User: The target is a hemerythrin-like domain-containing protein from Paraburkholderia.

Target sequence: MSFTDTLRHDHEAIFKLLDECQKLGISSEEGKKKLVQARALVQAHLKREDTQLYPVMQRHEETRELGAMYSTEMRHITADVNGFFDAYANGGSGLDYARHLGRTISQLRQRMTREEIRLYPAFANYCE

Starting minibinder: MLREQAKKAIELIAKKIAEIKAKIEEGKVDPFDYTNFIMEIKSLIDLLREVVEDLIKEEKKKQ

In silico complex, binder last:
């Protein structure tokens, strides 16, 4: 399993956890625990990209510009995602939670689709 | 690689259009569904633009 395959696997696991968070809501203890698990998985995944993906892409002329663009965009996405997790760390309105989580899932799907279609193949082709 | 990436972006755009059309026909769409659809399409168009720009650059280098 290549490094970028493990990142694709992370994406699948993340969305499975976030879907469970959506089903459980924020009012139950099970839902709150699941949100903590989702936060941990998302943050670990982002750290792997920050420490093992983008620095390698910067060392190769073929991927340096692409990696810089995608990592700059990820900083904004990370702030939004962390803002979501912070906002509901201690509970909150179930309707507000459902809407905010829906927007967060959508934002992550948009980003991770671009990673899988463009970023990860570039890494696999030039940085292995 | 770039041609396949452009094809995938176009296929996803078509899929998202079909999804929102089905929701509209079933009466299950709300204002946030439209907002989400718009943002998803913008993201896919940006991806397609990035890929096409690089594809054009590659074709110029071959000439």
């Amino acid at each position: 399993m290549s490094f970028t395959d493990t990142l694709r696997h992370d994406h699948e696991a993340i969305f499975k956890l976030l879907d469970e968070c959506q089903k459980l809501g924020i009012s139950s203890e099970e839902g709150k625990k699941k949100l903590v698990q989702a936060r941990a998985l998302v943050q670990a995944h982002l750290k792997r990209e920050d420490t093992q993906l983008y620095p390698v892409m910067q060392r190769h002329e073929e991927t340096r510009e692409l990696g810089a663009m995608y990592s700059t965009e990820m900083r904004h996405i990370t702030a939004d995602v962390n803002g979501f997790f912070d906002a509901y760390a201690n509970g909150g309105s179930g309707l507000d939670y459902a809407r905010h989580l829906g927007r967060t899932i959508s934002q992550l799907r948009q980003r991770m689709t671009r990673e899988e279609i463009r970023l990860y193949p570039a890494f696999a082709n030039y940085c292995e | 690689m770039l041609r396949e990436q452009a094809k995938k972006a176009i296929e996803l755009i078509a899929k998202k259009i079909a999804e929102i059309k089905a929701k509209i026909e079933e009466g299950k769409v709300d204002p946030f569904d439209y907002t989400n659809f718009i943002m998803e399409i913008k993201s896919l168009i940006d991806l397609l633009r990035e890929v096409v720009e690089d594809l054009i650059k590659e074709e110029k280098k071959k000439q």

All structures and outcomes here are computed rather than measured, with each effect drawn from a comparison of predicted complexes.

F32, in the binder's second helix, rests against target R99. Suppose F32D were present. Would this be predicted to make a poorer binder?

Expert: No, one about as good as before. D32 finds no lasting partner, so the ring's contact with R99 seems dispensable. The starting design remains the baseline, the best so far, on which each variant is built.

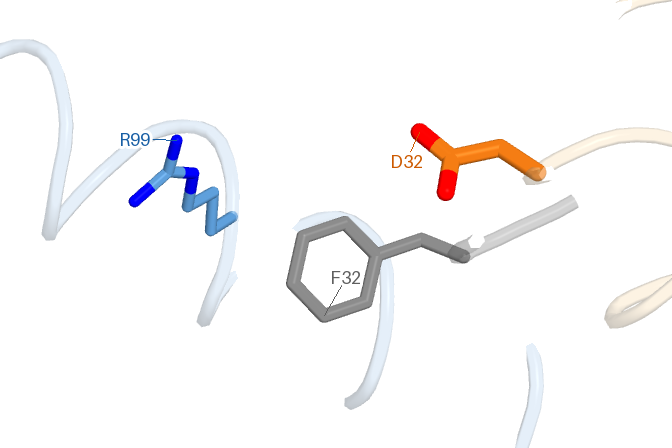
F32D beside target R99, with the old side chain gray, the new one orange and target residues blue. In every panel, a dashed line is a polar contact in that particular model; the description keeps to bonds found in a majority of the models.

User: Binder Q5, in the first helix, touches target I117 and R118 and hydrogen-bonds to the I117 backbone. In the second, S43 meets target Q110 and V51 grazes R118. State how Q5V/S43W/V51E alters the predicted interaction.

Expert: It is greatly diminished, and the variant has no reliable placement on the target. Valine cannot make glutamine's hydrogen bond, and tryptophan may be too large for the serine's space, but either explanation is a guess.

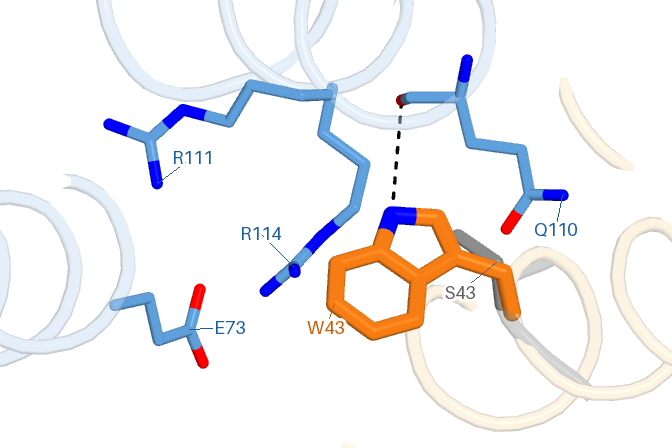
S43W with target E73, Q110, R111 and R114.

User: Binder V51 only skims target R118. Is the V51I variant predicted to bind more strongly?

Expert: Yes, it appears to. I51 settles against R118, probably because its extra carbon reaches the arginine's nonpolar stem. Binder Q5 gains a hydrogen bond to R118, and binder E50 leans on target Y70 and escapes the like charge of target E73, though binder L47 loses R118. V51I enters the baseline.

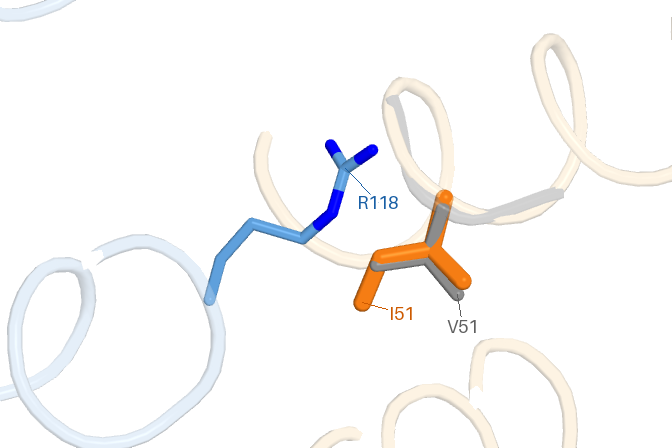
V51I next to target R118.

User: Binder K16 and I20, in the first helix, have no regular target partner, and M39, in the second, brushes target Q110. What's the verdict on K16F/I20F/M39S?

Expert: Unfavourable, with weaker predicted binding. Neither phenylalanine engages the target. S39 hydrogen-bonds to Q110, but the hydrogen bond to target S106 passes from binder E40 to N36, and binder F32 leaves target R99. That rearrangement may cost more than it brings.

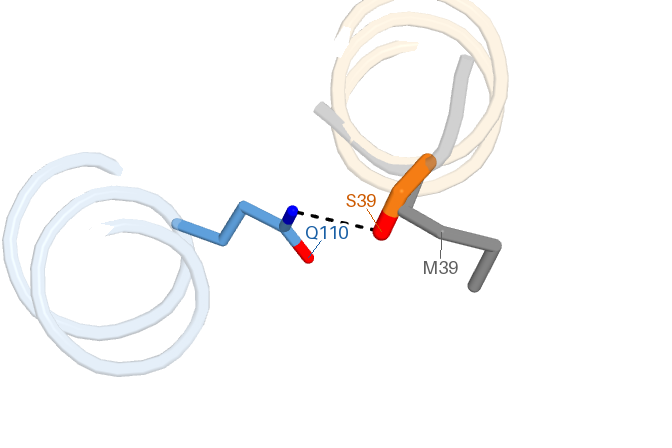
M39S next to target Q110.

User: Binder A14 and K16, and K61 near the C-terminus, all lack lasting target contacts. Suppose A14P/K16F/K61R were present. Would the predicted binding be poorer?

Expert: No, better, and all three swaps join the baseline. The new residues also stay clear of the target, but binder M1 reaches target A122, D30 forms a salt bridge with target R99, and E40 fits against target S106. Proline tends to bend a helix and might adjust the fit, though the contacts don't reveal which swap matters.

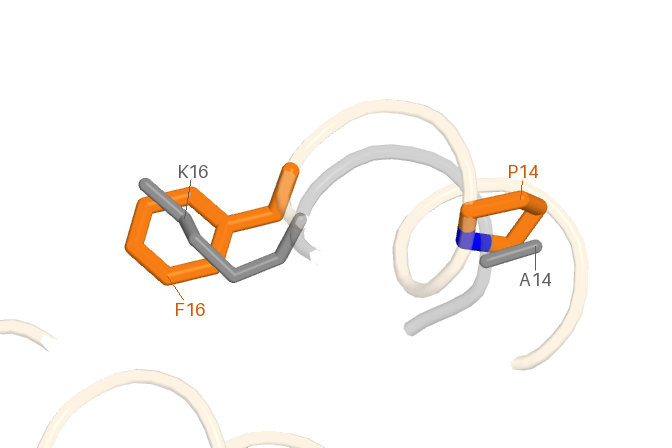
K16F and A14P, with no target residue near enough to draw.

User: Binder L2 grazes target R118, E40 hydrogen-bonds to target S106 and touches Q110, and L47 lies on target R114 and I117. State how L2W/E40N/L47A alters the modelled interaction.

Expert: It is sharply diminished, and the binder shifts position. W2 finds no partner, N40 moves to target R109, and A47 keeps only I117. The contacts with target R99 vanish too. Shortening two central side chains plausibly loosens the fit, although their effects can't be separated.

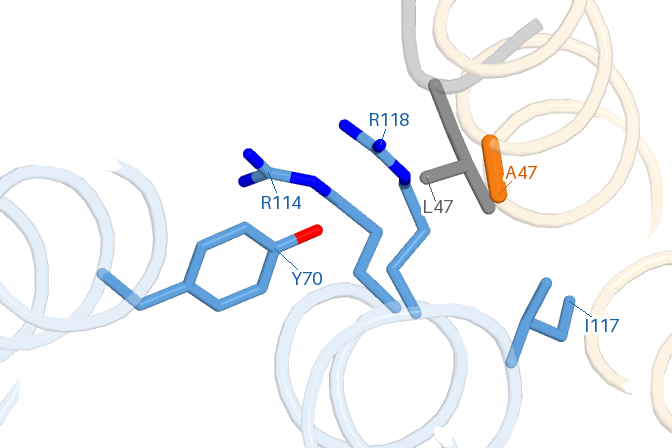
L47A among target Y70, R114, I117 and R118.

User: Binder E40 sits against target S106 and Q110, and L44, a helical turn along, just reaches target T113. Is the E40N/L44H variant predicted to bind more strongly?

Expert: No, it appears to bind far more weakly. N40 hydrogen-bonds to both S106 and Q110, but H44 has no partner, binder D30 loses its salt bridge, and binder E50 and I51 no longer nestle against target R118. Hydrogen bonds alone seem insufficient at 40, or the polar histidine may disturb the leucine's surroundings.

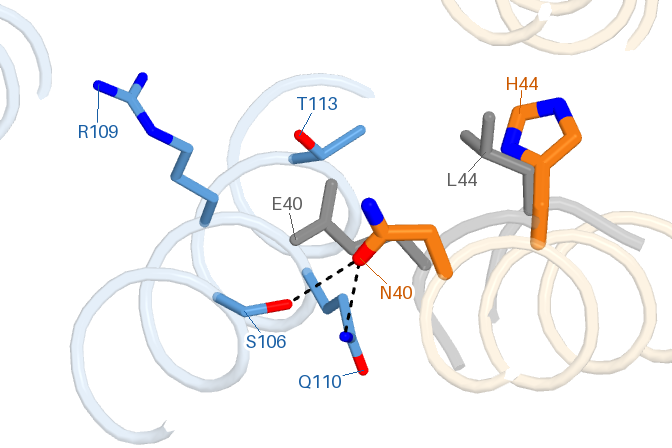
E40N and L44H with target S106, R109, Q110 and T113.

User: Besides binder E40 and L44, take E50, which touches target M69, hydrogen-bonds to Y70 and forms salt bridges with R114 and R118. What's the verdict on E40D/L44F/E50K?

Expert: Very unfavourable in the prediction, which yields no trustworthy complex. A lysine at 50 would bring positive charge to two arginines, making it a natural suspect, but the shorter D40 and bulkier F44 could contribute.

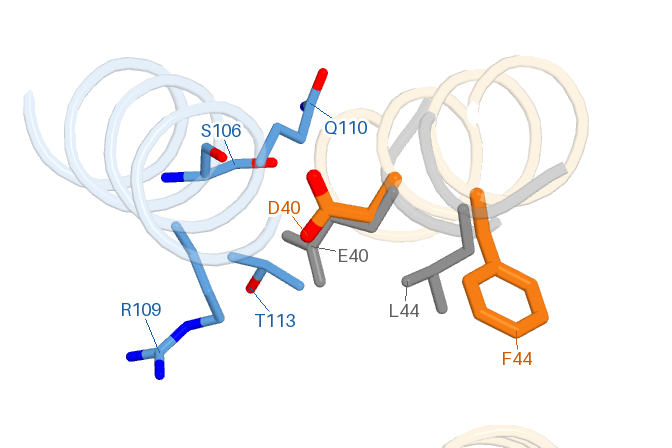
E40D and L44F, overlaid on the baseline's pose, with target S106, R109, Q110 and T113.

User: Binder A9, in the first helix, hardly reaches target I117, and K42, in the second, has no regular partner. Suppose A9V/K42A were present. Would this be a poorer binder in the prediction?

Expert: No, a better one, and both swaps are kept. V9 rests on I117, a good hydrophobic match, while A42 stays out of contact. Target R114 gains a salt bridge with binder D46 and a backbone hydrogen bond involving binder S43, although binder L12 eases off I117. Valine is the more obvious contributor, but it isn't tested alone.

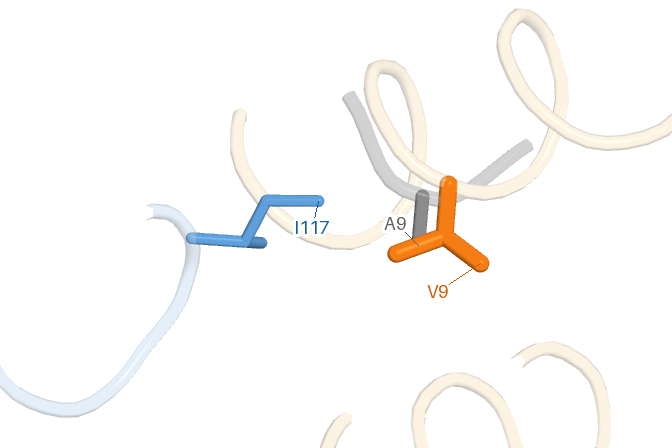
A9V next to target I117.

User: M1, at the binder's N-terminal tip, lies against target P121 and N125. State how M1W alters the predicted interaction.

Expert: It is greatly diminished. W1 touches target P121, A122 and Y126 but leaves N125. Binder E40 gains a salt bridge with target R109, while the backbone hydrogen bond between binder S43 and target R114 disappears. The rigid ring may nudge the binder out of a fit that flexible methionine allows.

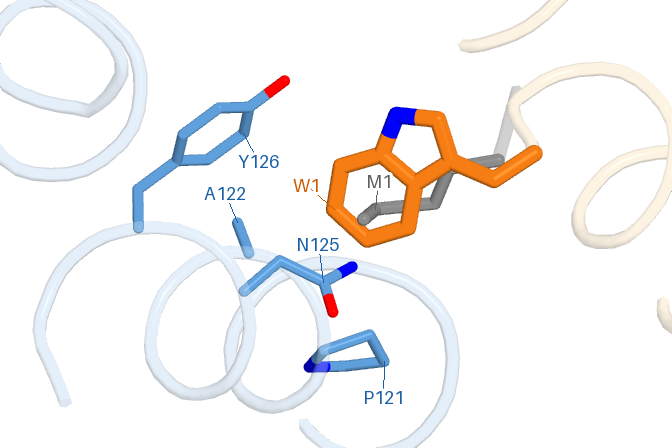
M1W with target P121, A122, N125 and Y126.

User: Binder L12 skims target T113 and I117, I20 has no lasting partner, and M39 brushes target Q110. Is the L12V/I20F/M39S variant predicted to bind more strongly?

Expert: Yes, it appears to, and it becomes the baseline. The swapped positions contact the target much as before, but binder F16 now lies against target R109, a pairing that suits an aromatic ring. K16F, I20F and M39S together fared worse earlier, so their value seems to depend on the surrounding residues, perhaps including the smaller V12.

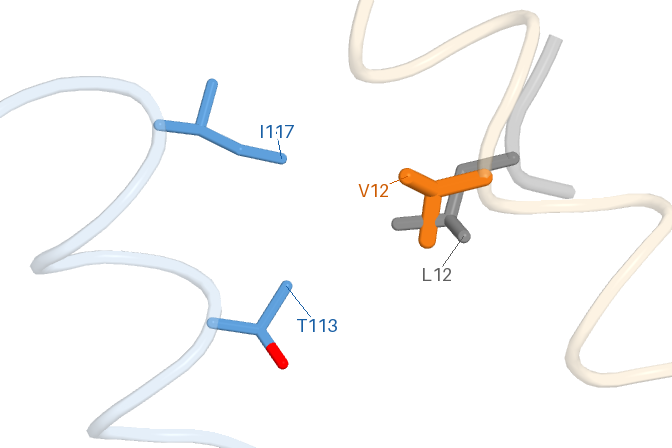
L12V with target T113 and I117.

User: Binder F32 rests on target R99, while nearby Y34 and T35 don't engage the target. What's the verdict on F32D/Y34V/T35S?

Expert: Neutral, with predicted binding essentially unchanged. D32 now forms a salt bridge with R99, and V34 and S35 remain out of contact. Trading a ring contact for a charge pair seems an even exchange here, so the baseline stays.

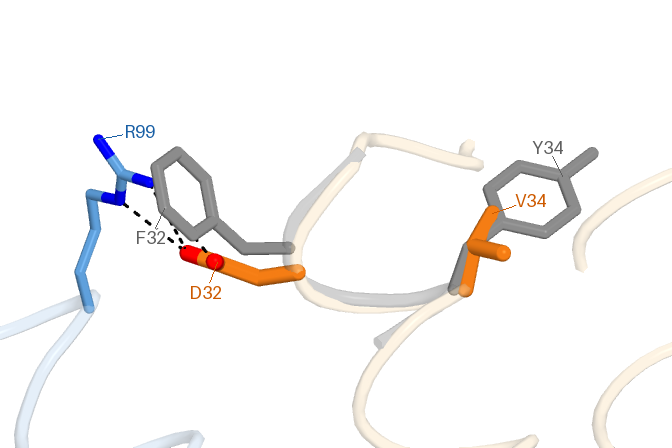
F32D and Y34V, with target R99.

User: Binder Q5 touches target I117 and R118, E40 hydrogen-bonds to target S106, and D46 pairs with target R114. Suppose Q5W/E40Q/D46Y were present. Would the predicted binding be poorer?

Expert: Yes, much poorer. W5 lies on target R118 and A122, Q40 turns to target R109 and T113, and Y46 touches R114 without a salt bridge. Binder K8 and V9 both lose I117, and M1 loses target P121. Tryptophan may pry the first helix away, while two acids are removed from an arginine-rich surface.

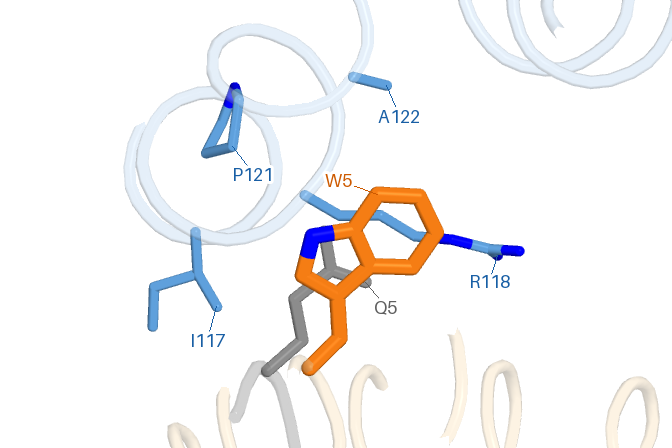
Q5W with target I117, R118, P121 and A122.

User: Binder F32 sits against target R99, and I38, further along that helix, has no regular partner. State how F32D/I38L alters the modelled interaction.

Expert: It leaves the interaction about the same. D32 again pairs with R99, and L38 makes no lasting contact. Aspartate at 32 appears neutral with or without its salt bridge, perhaps because this edge is exposed to water. The baseline keeps F32 and I38.

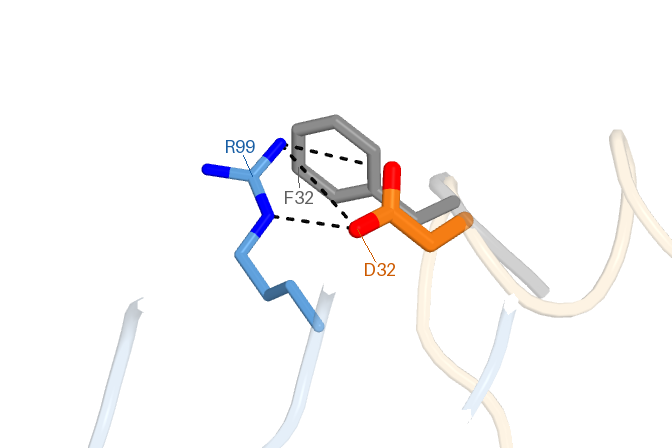
F32D beside target R99.

User: Binder F32 contacts target R99, E40 meets target S106 and Q110, and D46 has its salt bridge with target R114. Is the F32M/E40L/D46N variant predicted to bind more strongly?

Expert: No, it appears to bind far more weakly. M32 moves to target R103, L40 touches R109 and Q110 but cannot hydrogen-bond through its side chain, and N46 loses R114. Binder E50 also gives up its hydrogen bond to target Y70. Since position 32 tolerates aspartate, the lost acids are the likelier cause.

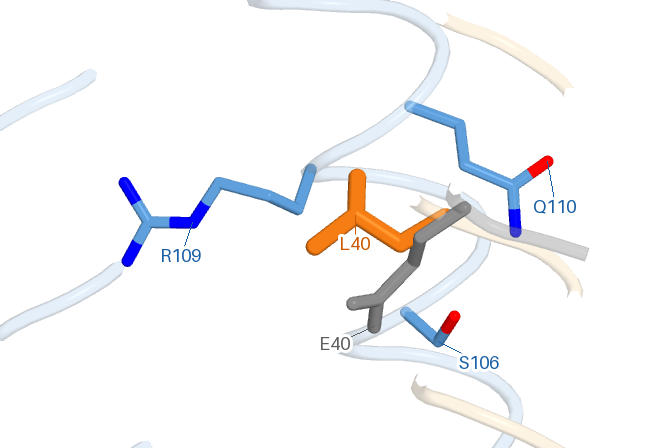
L40 of the E40L swap with target S106, R109 and Q110.

User: Binder Q5 lies on target I117 and R118, E40 bonds to target S106, and E50 links target Y70, R114 and R118. What's the verdict on Q5R/E40R/E50F?

Expert: Strongly unfavourable, with no dependable binding mode predicted. The variant adds two arginines and removes two acids opposite a positively charged helix. Repulsion and lost salt bridges are a reasonable inference, though no single swap can be blamed.

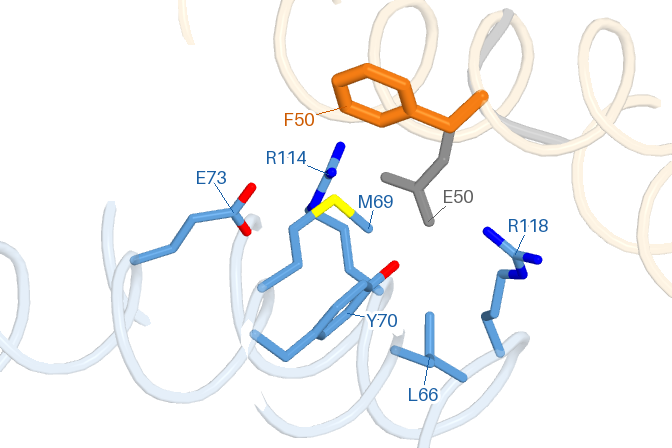
E50F, overlaid on the baseline's pose, with target M69, Y70, E73, R114 and R118.

User: Binder Q5 contacts target I117 and R118, N36 rests on target S106, and L44 grazes target T113. Suppose Q5E/N36H/L44I were present. Would this be predicted to be a poorer binder?

Expert: Yes, far poorer. E5 gains a salt bridge with R118 but leaves I117, H36 spreads over target G102, R103 and S106, and I44 has no partner. Binder K8 loses I117 and F16 loses target R109. The new contacts apparently can't make up for a loosened first helix, so added negative charge is no guarantee of improvement.

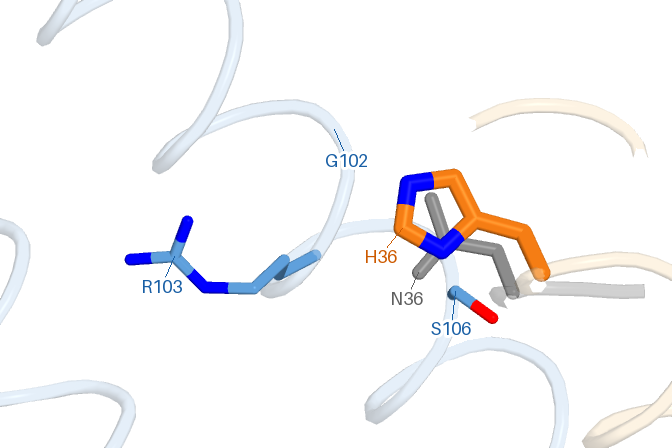
N36H with target G102, R103 and S106.

User: Binder K8 lies along target I117, E50 forms salt bridges with target R114 and R118, and I51 rests on R118. State how K8F/E50Q/I51K alters the predicted interaction.

Expert: It is severely diminished, leaving no credible docked arrangement. Glutamine keeps glutamate's shape without its charge, and K51 would put a positive charge beside R118. Both could undermine the hold on the arginines, while the part played by F8 is unknown.

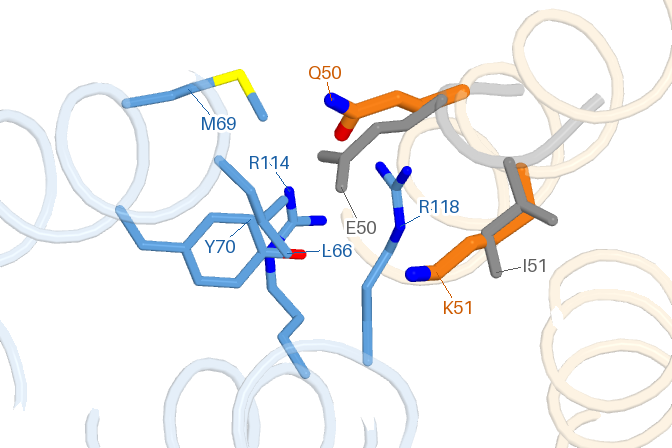
E50Q and I51K, overlaid on the baseline's pose, with target M69, Y70, R114 and R118.

User: Binder L2 skims target R118, F16 lies against target R109, and D54, late in the second helix, pairs with R118. Is the L2Y/F16A/D54Q variant predicted to bind more strongly?

Expert: No, it appears to bind more weakly. Y2 and Q54 only brush R118, and A16 loses R109. Binder M1 also comes away from target P121 and N125. Losing both a ring contact and a salt bridge could explain the decline.

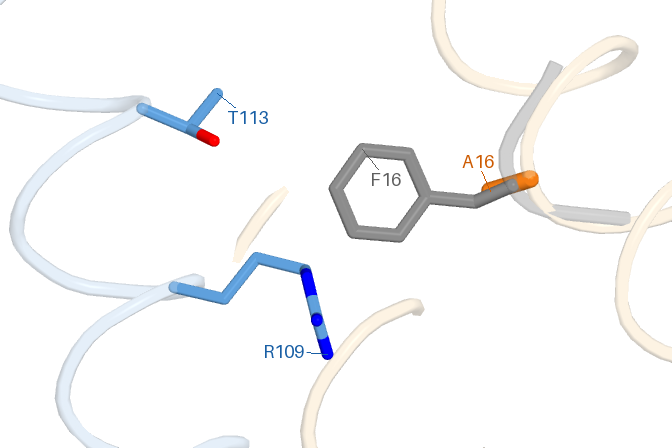
F16A with target R109 and T113.

User: Which design comes out best overall, and what does this target want from a binder?

Expert: The best carries A9V/L12V/A14P/K16F/I20F/M39S/K42A/V51I/K61R. It is predicted to bind far better than the starting design, with a confidently modelled interface.

Final sequence: MLREQAKKVIEVIPKFIAEFKAKIEEGKVDPFDYTNFISEIASLIDLLREIVEDLIKEEKRKQ

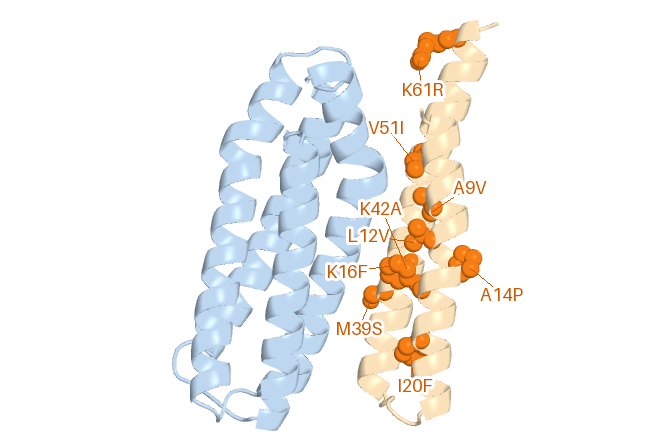
The final complex, with the target pale blue, the binder pale orange and side chains that differ from the start as orange spheres.

The predictions favor acids on the binder's second helix, facing the target's arginines. Binder E50 pairs with R114 and R118 and hydrogen-bonds to Y70, flanked by D46 on R114 and D54 on R118. Binder E40 hydrogen-bonds to target S106. Every variant that replaces E40 or E50 fares far worse, though always with other swaps alongside.

They also favor moderately sized nonpolar side chains around target I117 and R118, namely binder V9, L47 and I51, with only I51 showing its benefit as a lone swap. Binder Q5 and K8 help cover I117, a small S43 fits against target Q110, and an aromatic F16 can reach target R109. Methionine is preferred over tryptophan at position 1, beside target P121, whereas position 32 accepts either phenylalanine or aspartate.

The predictions argue against removing the acids, placing positive charge near the target's arginines, or crowding positions 1, 5 and 43 with tryptophan. Q5 and L44 also look safer left alone, although that evidence, like most of the rest, comes from combined swaps.